# A helical minibinder against Brachybacterium MutT

Our target was the DNA mismatch repair protein MutT from Brachybacterium, possibly just one domain of it: MTRETAAVPAPRRVRAVAVVVEDDQVLVIRRVKDARRYAVLPGGGVEHGESAETACLRELKEETGLIGTLLAPLIVDDASPDVRYFHVEAHGAPTLGGPEVERSHRDNVYSPSWIRLDDLPSVHLVPEDAHRAVRAAACRRDREL

We began with this 63-residue minibinder: MIDFIKERGYSEREMKAWYEFFQRMIKENPLSTLIELGEKLKKNYGESVYDFFLYVLKEVLLQ

Computed backbone of the complex, before any changes:
Amino acid sequence: MTRETAAVPAPRRVRAVAVVVEDDQVLVIRRVKDARRYAVLPGGGVEHGESAETACLRELKEETGLIGTLLAPLIVDDASPDVRYFHVEAHGAPTLGGPEVERSHRDNVYSPSWIRLDDLPSVHLVPEDAHRAVRAAACRRDREL
Amino acid sequence: MIDFIKERGYSEREMKAWYEFFQRMIKENPLSTLIELGEKLKKNYGESVYDFFLYVLKEVLLQ
Repeated sequence: MTRETAAVPAPRRVRAVAVVVEDDQVLVIRRVKDARRYAVLPGGGVEHGESAETACLRELKEETGLIGTLLAPLIVDDASPDVRYFHVEAHGAPTLGGPEVERSHRDNVYSPSWIRLDDLPSVHLVPEDAHRAVRAAACRRDREL
Repeated sequence: MIDFIKERGYSEREMKAWYEFFQRMIKENPLSTLIELGEKLKKNYGESVYDFFLYVLKEVLLQ
């Protein structure tokens, strides 16, 4: 009996993602690429020797200029195992004068924005599990009412 | 600990994620940061999550 050995995939880089929900708004990065408009949550790859928690806040600051505070992990059903979502508190206007924002006018535009939760479907947030992460962070707000 | 699952409707998977998160935060941060985290947890997630944070904090400190 011959059994084929399955190849072990190379380790995949973990991404750390900040879910910043304040006052019924969520912080997103609006993007335009090749005339397609969509949005992503702030975040990026975890660097060697860095925790996902540290990467989350570092990427938030790099992409939006905001300094955040980690509040909680967010457990998202059916999310990629290579992504970690965190509920983050941050306030203020994202930096519009940053190099990425001011120079993003060709086919790869970056624009950090506060978006009302009710308007979130209209910005085409990707990936799909990011929607569930936002809902998870927002659901805690019902307890305050 | 089991009360947190039943009282809040959190799954065991969610509670494990909270536990691991709290352990990392406690081990990697000074006390002043942990006090601030506790206050924000109570405000944003309520007393049960805050009590769980305190439980994990005590566990780590007592080893």

Let's look first at the site on the target. Its middle was a strand surface, made of the stretch from Thr69 to Pro73 together with Phe86, His87 and Glu89. Around it lay Ser51 with the helical residues Glu53 and Thr54, a loop running from Leu74 to Asp77, and an arginine-rich tail that included Arg140 and Arg143. The starting binder faced the target with its second and third helices.

Everything I say about structures and binding comes from computation, with no measurement behind it. Each variant was compared with the parent sequence, meaning the best design up to that point.

## The binder's periphery

The first variant was N44A, in the binder's third helix, and it was predicted to be harmless. Asn44 had only brushed the target's Leu71 and Arg140, and the alanine made similarly faint contact with Arg140 and Arg143. Alanine sits comfortably in helices, and the amide it replaced had apparently contributed little in this pose. With no gain, the parent sequence stayed.

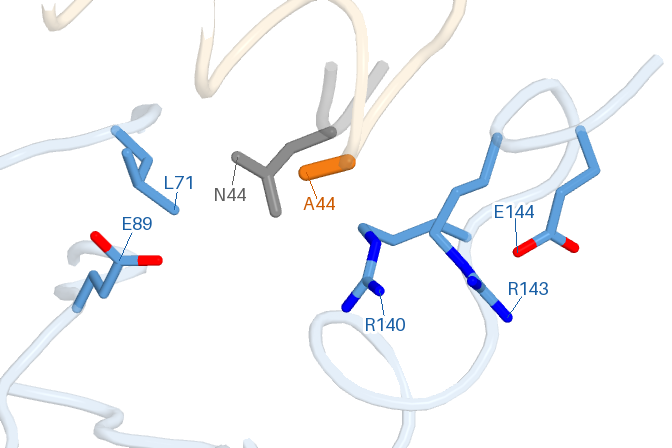
The N44A change, with the old side chain in gray, the new one in orange and the target's Leu71, Glu89, Arg140, Arg143 and Glu144 in blue. Throughout, dashed lines are the polar contacts of just the one model drawn; the text follows the consensus of the predictions, so the two can differ.

With R8F, in the first helix, computed binding stayed about level. Exchanging a positive charge for an aromatic ring is a big chemical step, but neither side chain made lasting contact with the target. The ring presumably had nothing there to lie against, and we kept the arginine.

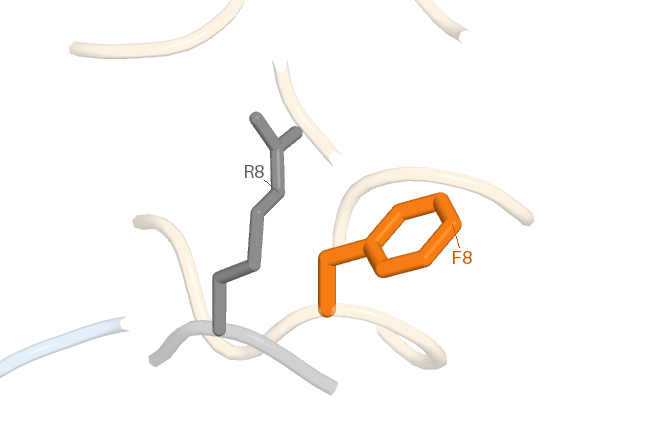
The R8F change, with the old binder laid onto the new pose and no target residue near enough to be drawn.

## The strand surface and its rim

Next came M25Y, in the second helix, which was computed to be unfavorable. Met25 had rested on the target's Leu70, whereas the tyrosine found no stable contact. The binder's Arg24 also stopped packing against the target's Glu53, and a new contact between the binder's Tyr10 and the target's Arg143 did not compensate. My reading is that flexible methionine could bend to meet the leucine in a way that a rigid ring could not.

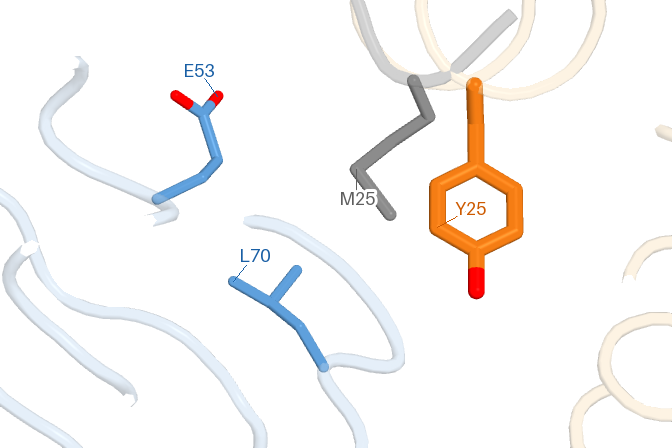
The M25Y change beside the target's Glu53 and Leu70.

One turn back along that helix, F21W made the design less likely to bind, by the model. Phe21 had reached across the target's Glu53, Leu70, Leu71, Ala72, Pro73 and Phe86. Tryptophan kept Leu71, Ala72 and Pro73 and hydrogen-bonded to Glu53, but it let go of Leu70 and Phe86.

Elsewhere, the binder's Lys43 gained a salt bridge to the target's Glu89, while Arg24 again lost its packing on Glu53. The larger ring seems to have fitted this mostly nonpolar patch less well, and the new polar contacts did not make up the difference.

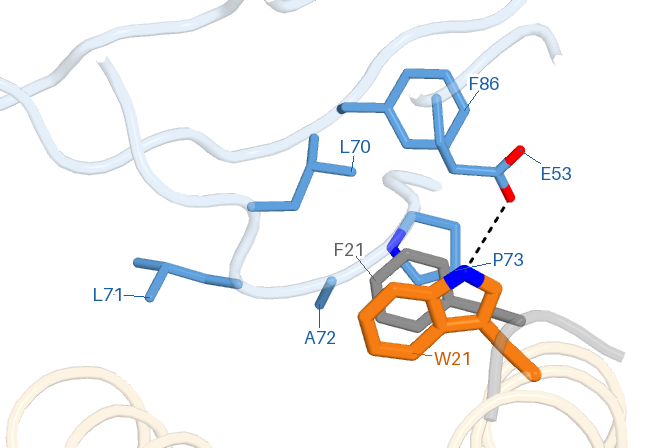
The F21W change among the target's Glu53, Leu70, Leu71, Ala72, Pro73 and Phe86.

Back on the third helix, computed binding went down with K40E. Lys40 had done two jobs, lying against the target's Leu71 and forming a salt bridge with Glu89. The glutamate variant could not be placed on the target with confidence, so I have no new contacts to describe. A likely explanation is that reversing the charge turned attraction to Glu89 into repulsion.

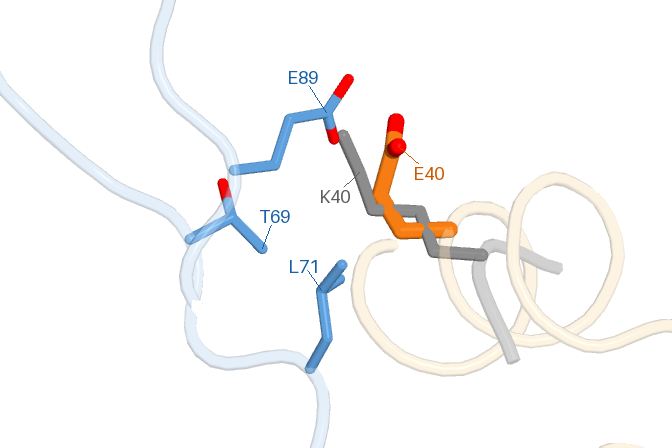
The K40E change near the target's Thr69, Leu71 and Glu89.

## The Ile75 loop

R13K, near the start of the second helix, was computed to be neutral. Arg13 had leaned on the target's Ile75 and formed a salt bridge with Asp77. Lysine preserved the charge and the Ile75 contact, but the bridge disappeared. That suggests this particular ion pair was worth little, as is often true of those exposed to water. The parent sequence kept its arginine.

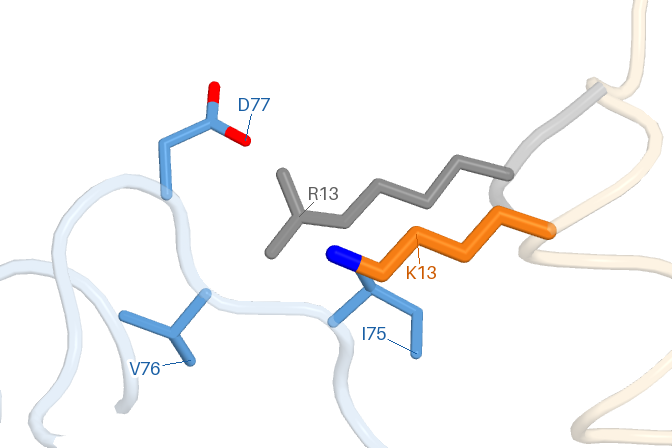
The R13K change alongside the target's Ile75, Val76 and Asp77.

Next door, E14V left the design about as likely to bind, by the model. You might expect valine to suit the target's Ile75, since both are hydrophobic. Yet Glu14 had already packed there, and the shorter valine only grazed it. Perhaps it lacked the reach to profit from its chemistry. Up to this point, no change had been carried forward.

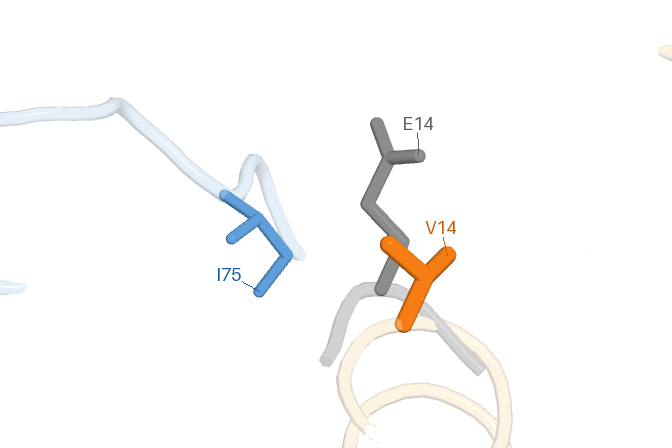
The E14V change next to the target's Ile75.

## Helix 3 over Leu71 and His87

Y45F removed a single hydroxyl group from the third helix, and it was predicted to be harmful. Tyr45 had lain against the target's Ala72, His87 and Arg140, with a hydrogen bond to His87. Phenylalanine still met Ala72 and Arg140 and picked up Leu71, but it lost His87 altogether. The binder's Leu37 also came away from Leu71. Because the two side chains are otherwise identical, I infer that the hydroxyl helped hold the ring against the histidine.

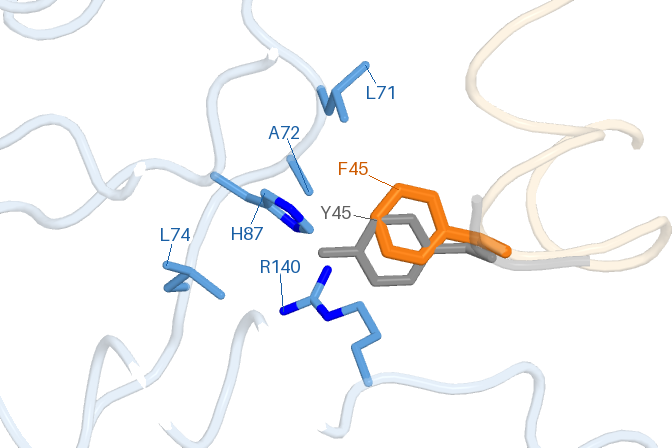
The Y45F change with the target's Leu71, Ala72, Leu74, His87 and Arg140.

A turn earlier in the same helix, L41T sent computed binding up by a large margin, and this variant became the parent sequence. The local contacts do not explain it, since leucine and threonine both only skimmed the target's Leu71.

The differences appeared elsewhere. The binder's Glu28, on the second helix, gained a hydrogen bond to the target's Ser51, and Leu37 lost its contact with Leu71. A smaller residue at position 41 may have let the binder's helices settle differently against the site, though that is only a conjecture.

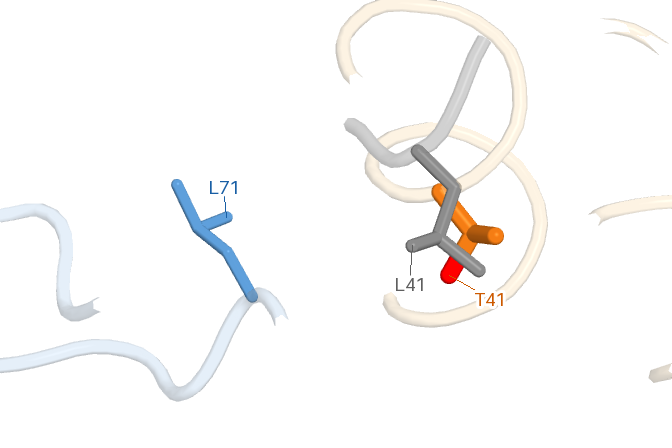
The L41T change close to the target's Leu71.

## Helix 2 across the site, and helix 1 beside it

On this new background we come to R24T, in the second helix, which was predicted to be helpful. Arg24 had been packing against the target's Ser51 and Glu53, with a salt bridge to the latter. Threonine retained only the packing on Glu53.

So a salt bridge was lost while the prediction improved, and the contacts alone cannot tell us why. Holding a long, flexible arginine still and stripping away its water both carry a cost, which may have outweighed what the ion pair returned. The parent sequence now carried L41T/R24T.

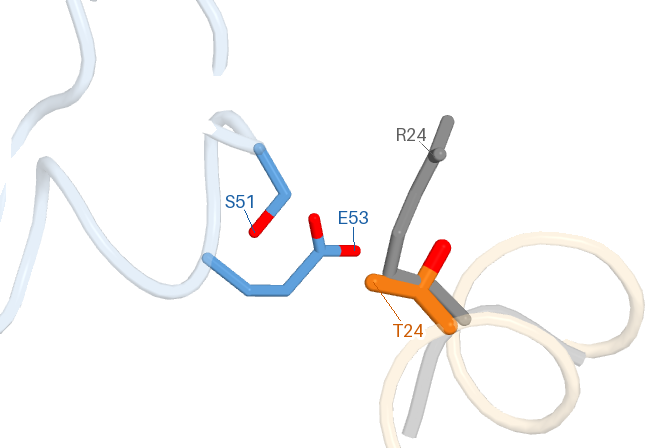
The R24T change facing the target's Ser51 and Glu53.

W18A, also in the second helix, was computed to be strongly unfavorable. Trp18 had covered the target's Ala72 and Pro73, whereas alanine scarcely reached Pro73. The binder's Arg13 lost its packing on Ile75 as well. Aromatic faces stack well against proline rings, and cutting the indole back to a methyl group probably left that nonpolar surface uncovered.

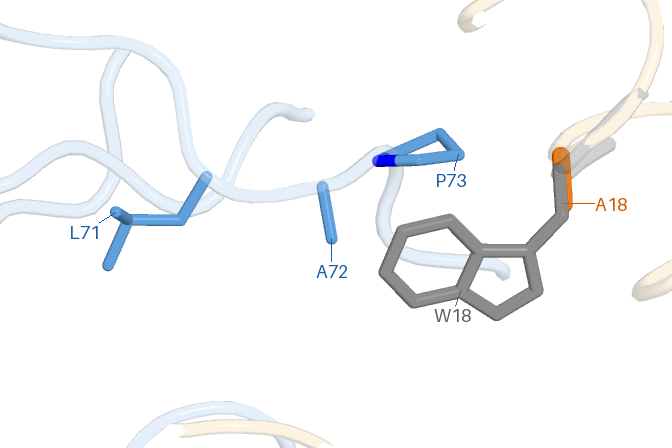
The W18A change above the target's Leu71, Ala72 and Pro73.

Returning to the binder's position 21, F21H lowered computed binding. Histidine touched the target's Glu53, Leu70 and Pro73 and formed a hydrogen bond with Glu53, but it gave up the contacts phenylalanine had made with Leu71, Ala72 and Phe86. The binder's Met25 also slipped off Glu53. As with tryptophan, a hydrogen bond at the edge of the patch appeared to be a poor trade for nonpolar coverage across it.

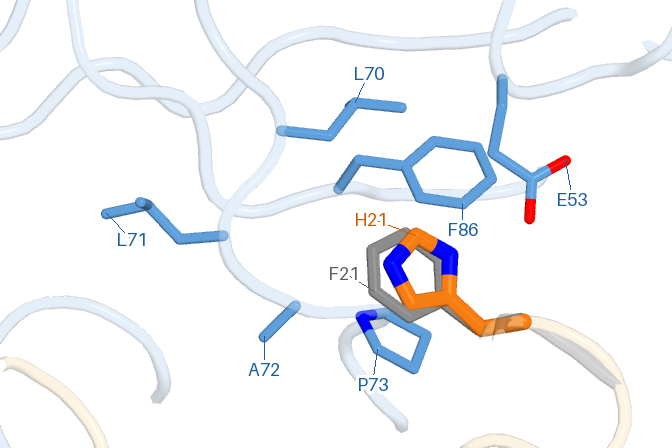
The F21H change amid the target's Glu53, Leu70, Leu71, Ala72, Pro73 and Phe86.

With F21R at the same position, the design was far less likely to bind, by the model. Where phenylalanine had spread over the strand surface, the arginine variant gave no reliable pose. The target's Glu53 might have looked like a partner for the positive charge, but most of the surroundings were hydrophobic and presumably made a poor home for it.

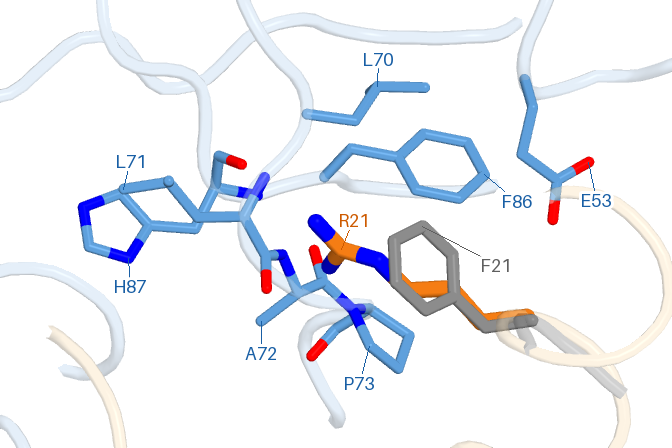
The F21R variant laid onto the earlier design's pose, with the target's Glu53, Leu70, Leu71, Ala72, Pro73, Phe86 and His87.

Over in the first helix, R8T made no real difference to computed binding. Arg8 had no persistent partner, and threonine came only into glancing contact with the target's Arg143. The binder's Arg13 stopped packing on Ile75, with no evident cost. Position 8 again seemed to lie outside the working interface, and the change was not kept.

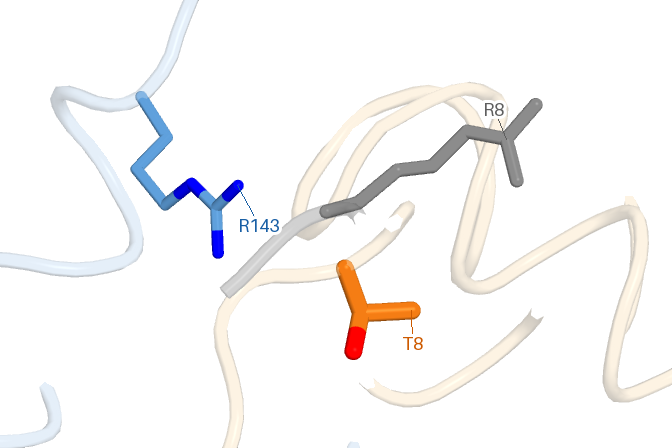
The R8T change near the target's Arg143.

F21L put an aliphatic side chain on the strand surface and was predicted to be very harmful. Leucine held on to the target's Ala72, Pro73 and Phe86 but missed Glu53, Leu70 and Leu71, all of which phenylalanine had reached. Being hydrophobic was apparently not enough. The patch seemed to call for the particular reach and flat shape of a phenyl ring.

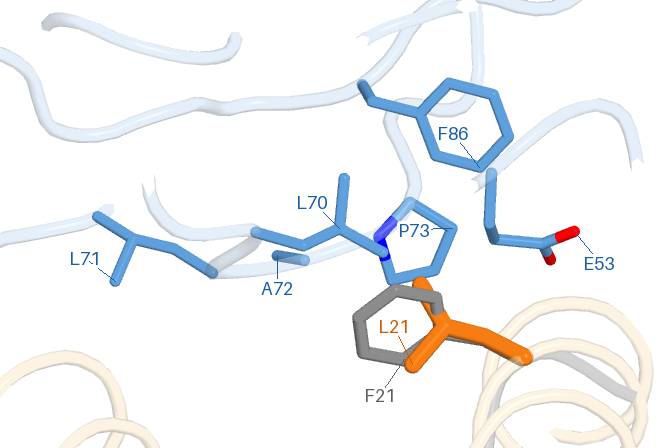
The F21L change set against the target's Glu53, Leu70, Leu71, Ala72, Pro73 and Phe86.

Computed binding also fell with F21V, though less steeply than with leucine. Valine kept phenylalanine's partners on the target except for Leu71, but it did so with the binder in a shifted pose. The binder's Thr24 now met Leu70, and its Glu20 formed a salt bridge with the target's Arg84 while coming close to the like charge of Glu53.

Meanwhile, the binder lost the bridge from Arg13 to Asp77, along with the packing of Ala17 on Ile75 and of Met25 on Glu53. The shift may have let the small valine recover some of the patch at the expense of neighboring contacts, which could explain why it fared better than leucine. Phe21 stayed.

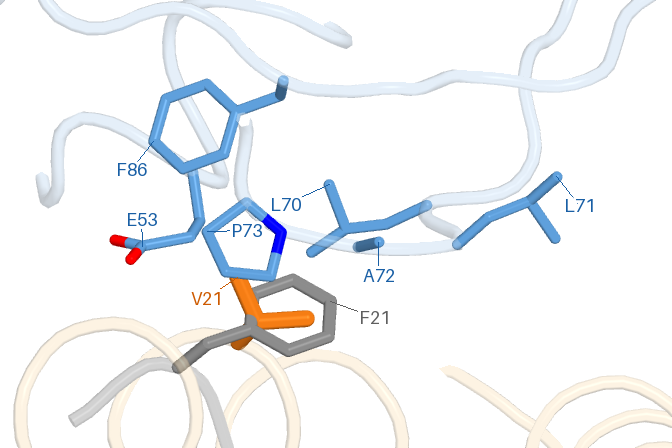
The F21V change with the target's Glu53, Leu70, Leu71, Ala72, Pro73 and Phe86 around it.

## The interface as a whole

The best design overall carried L41T/R24T. By the model, it was far more likely to bind than the starting design, and its interface was predicted with confidence.

Here is its sequence: MIDFIKERGYSEREMKAWYEFFQTMIKENPLSTLIELGEKTKKNYGESVYDFFLYVLKEVLLQ

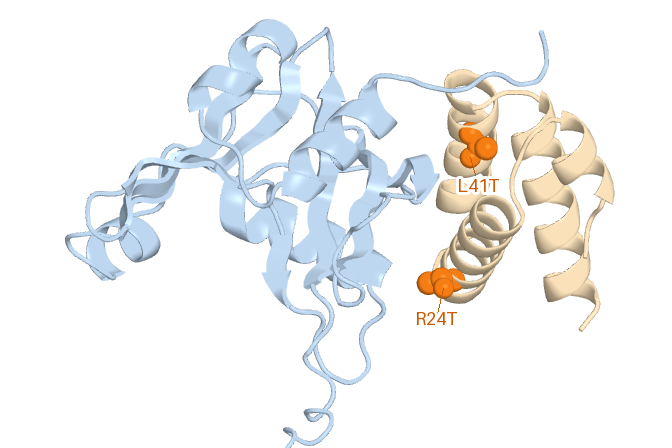
The whole final complex, with the target in pale blue, the binder in pale orange and the side chains that differ from the start as orange spheres.

So what did this target want from a binder? Above all, the predictions favored aromatic cover for its strand surface. The binder's Phe21 spanned Leu70 through Pro73 and reached Phe86, and every replacement tried, whether larger, smaller, polar or charged, lowered computed binding. Beside it, the model preferred the broad ring of Trp18 over Ala72 and Pro73, and a flexible methionine at position 25 against Leu70.

At the rim, the predictions favored a tyrosine at binder position 45, with its hydroxyl available to the target's His87, and a lysine at position 40 opposite Glu89. They also preferred compact threonines at positions 41 and 24, a combination in which the binder's Glu28 hydrogen-bonded to the target's Ser51 and Thr54. Binder positions 8, 13, 14 and 44 tolerated the changes tried.

The things to avoid, by the model, were trimming or reshaping the central aromatics, putting a charge on the hydrophobic patch, placing an acid opposite Glu89, and trading nonpolar coverage for an extra polar contact.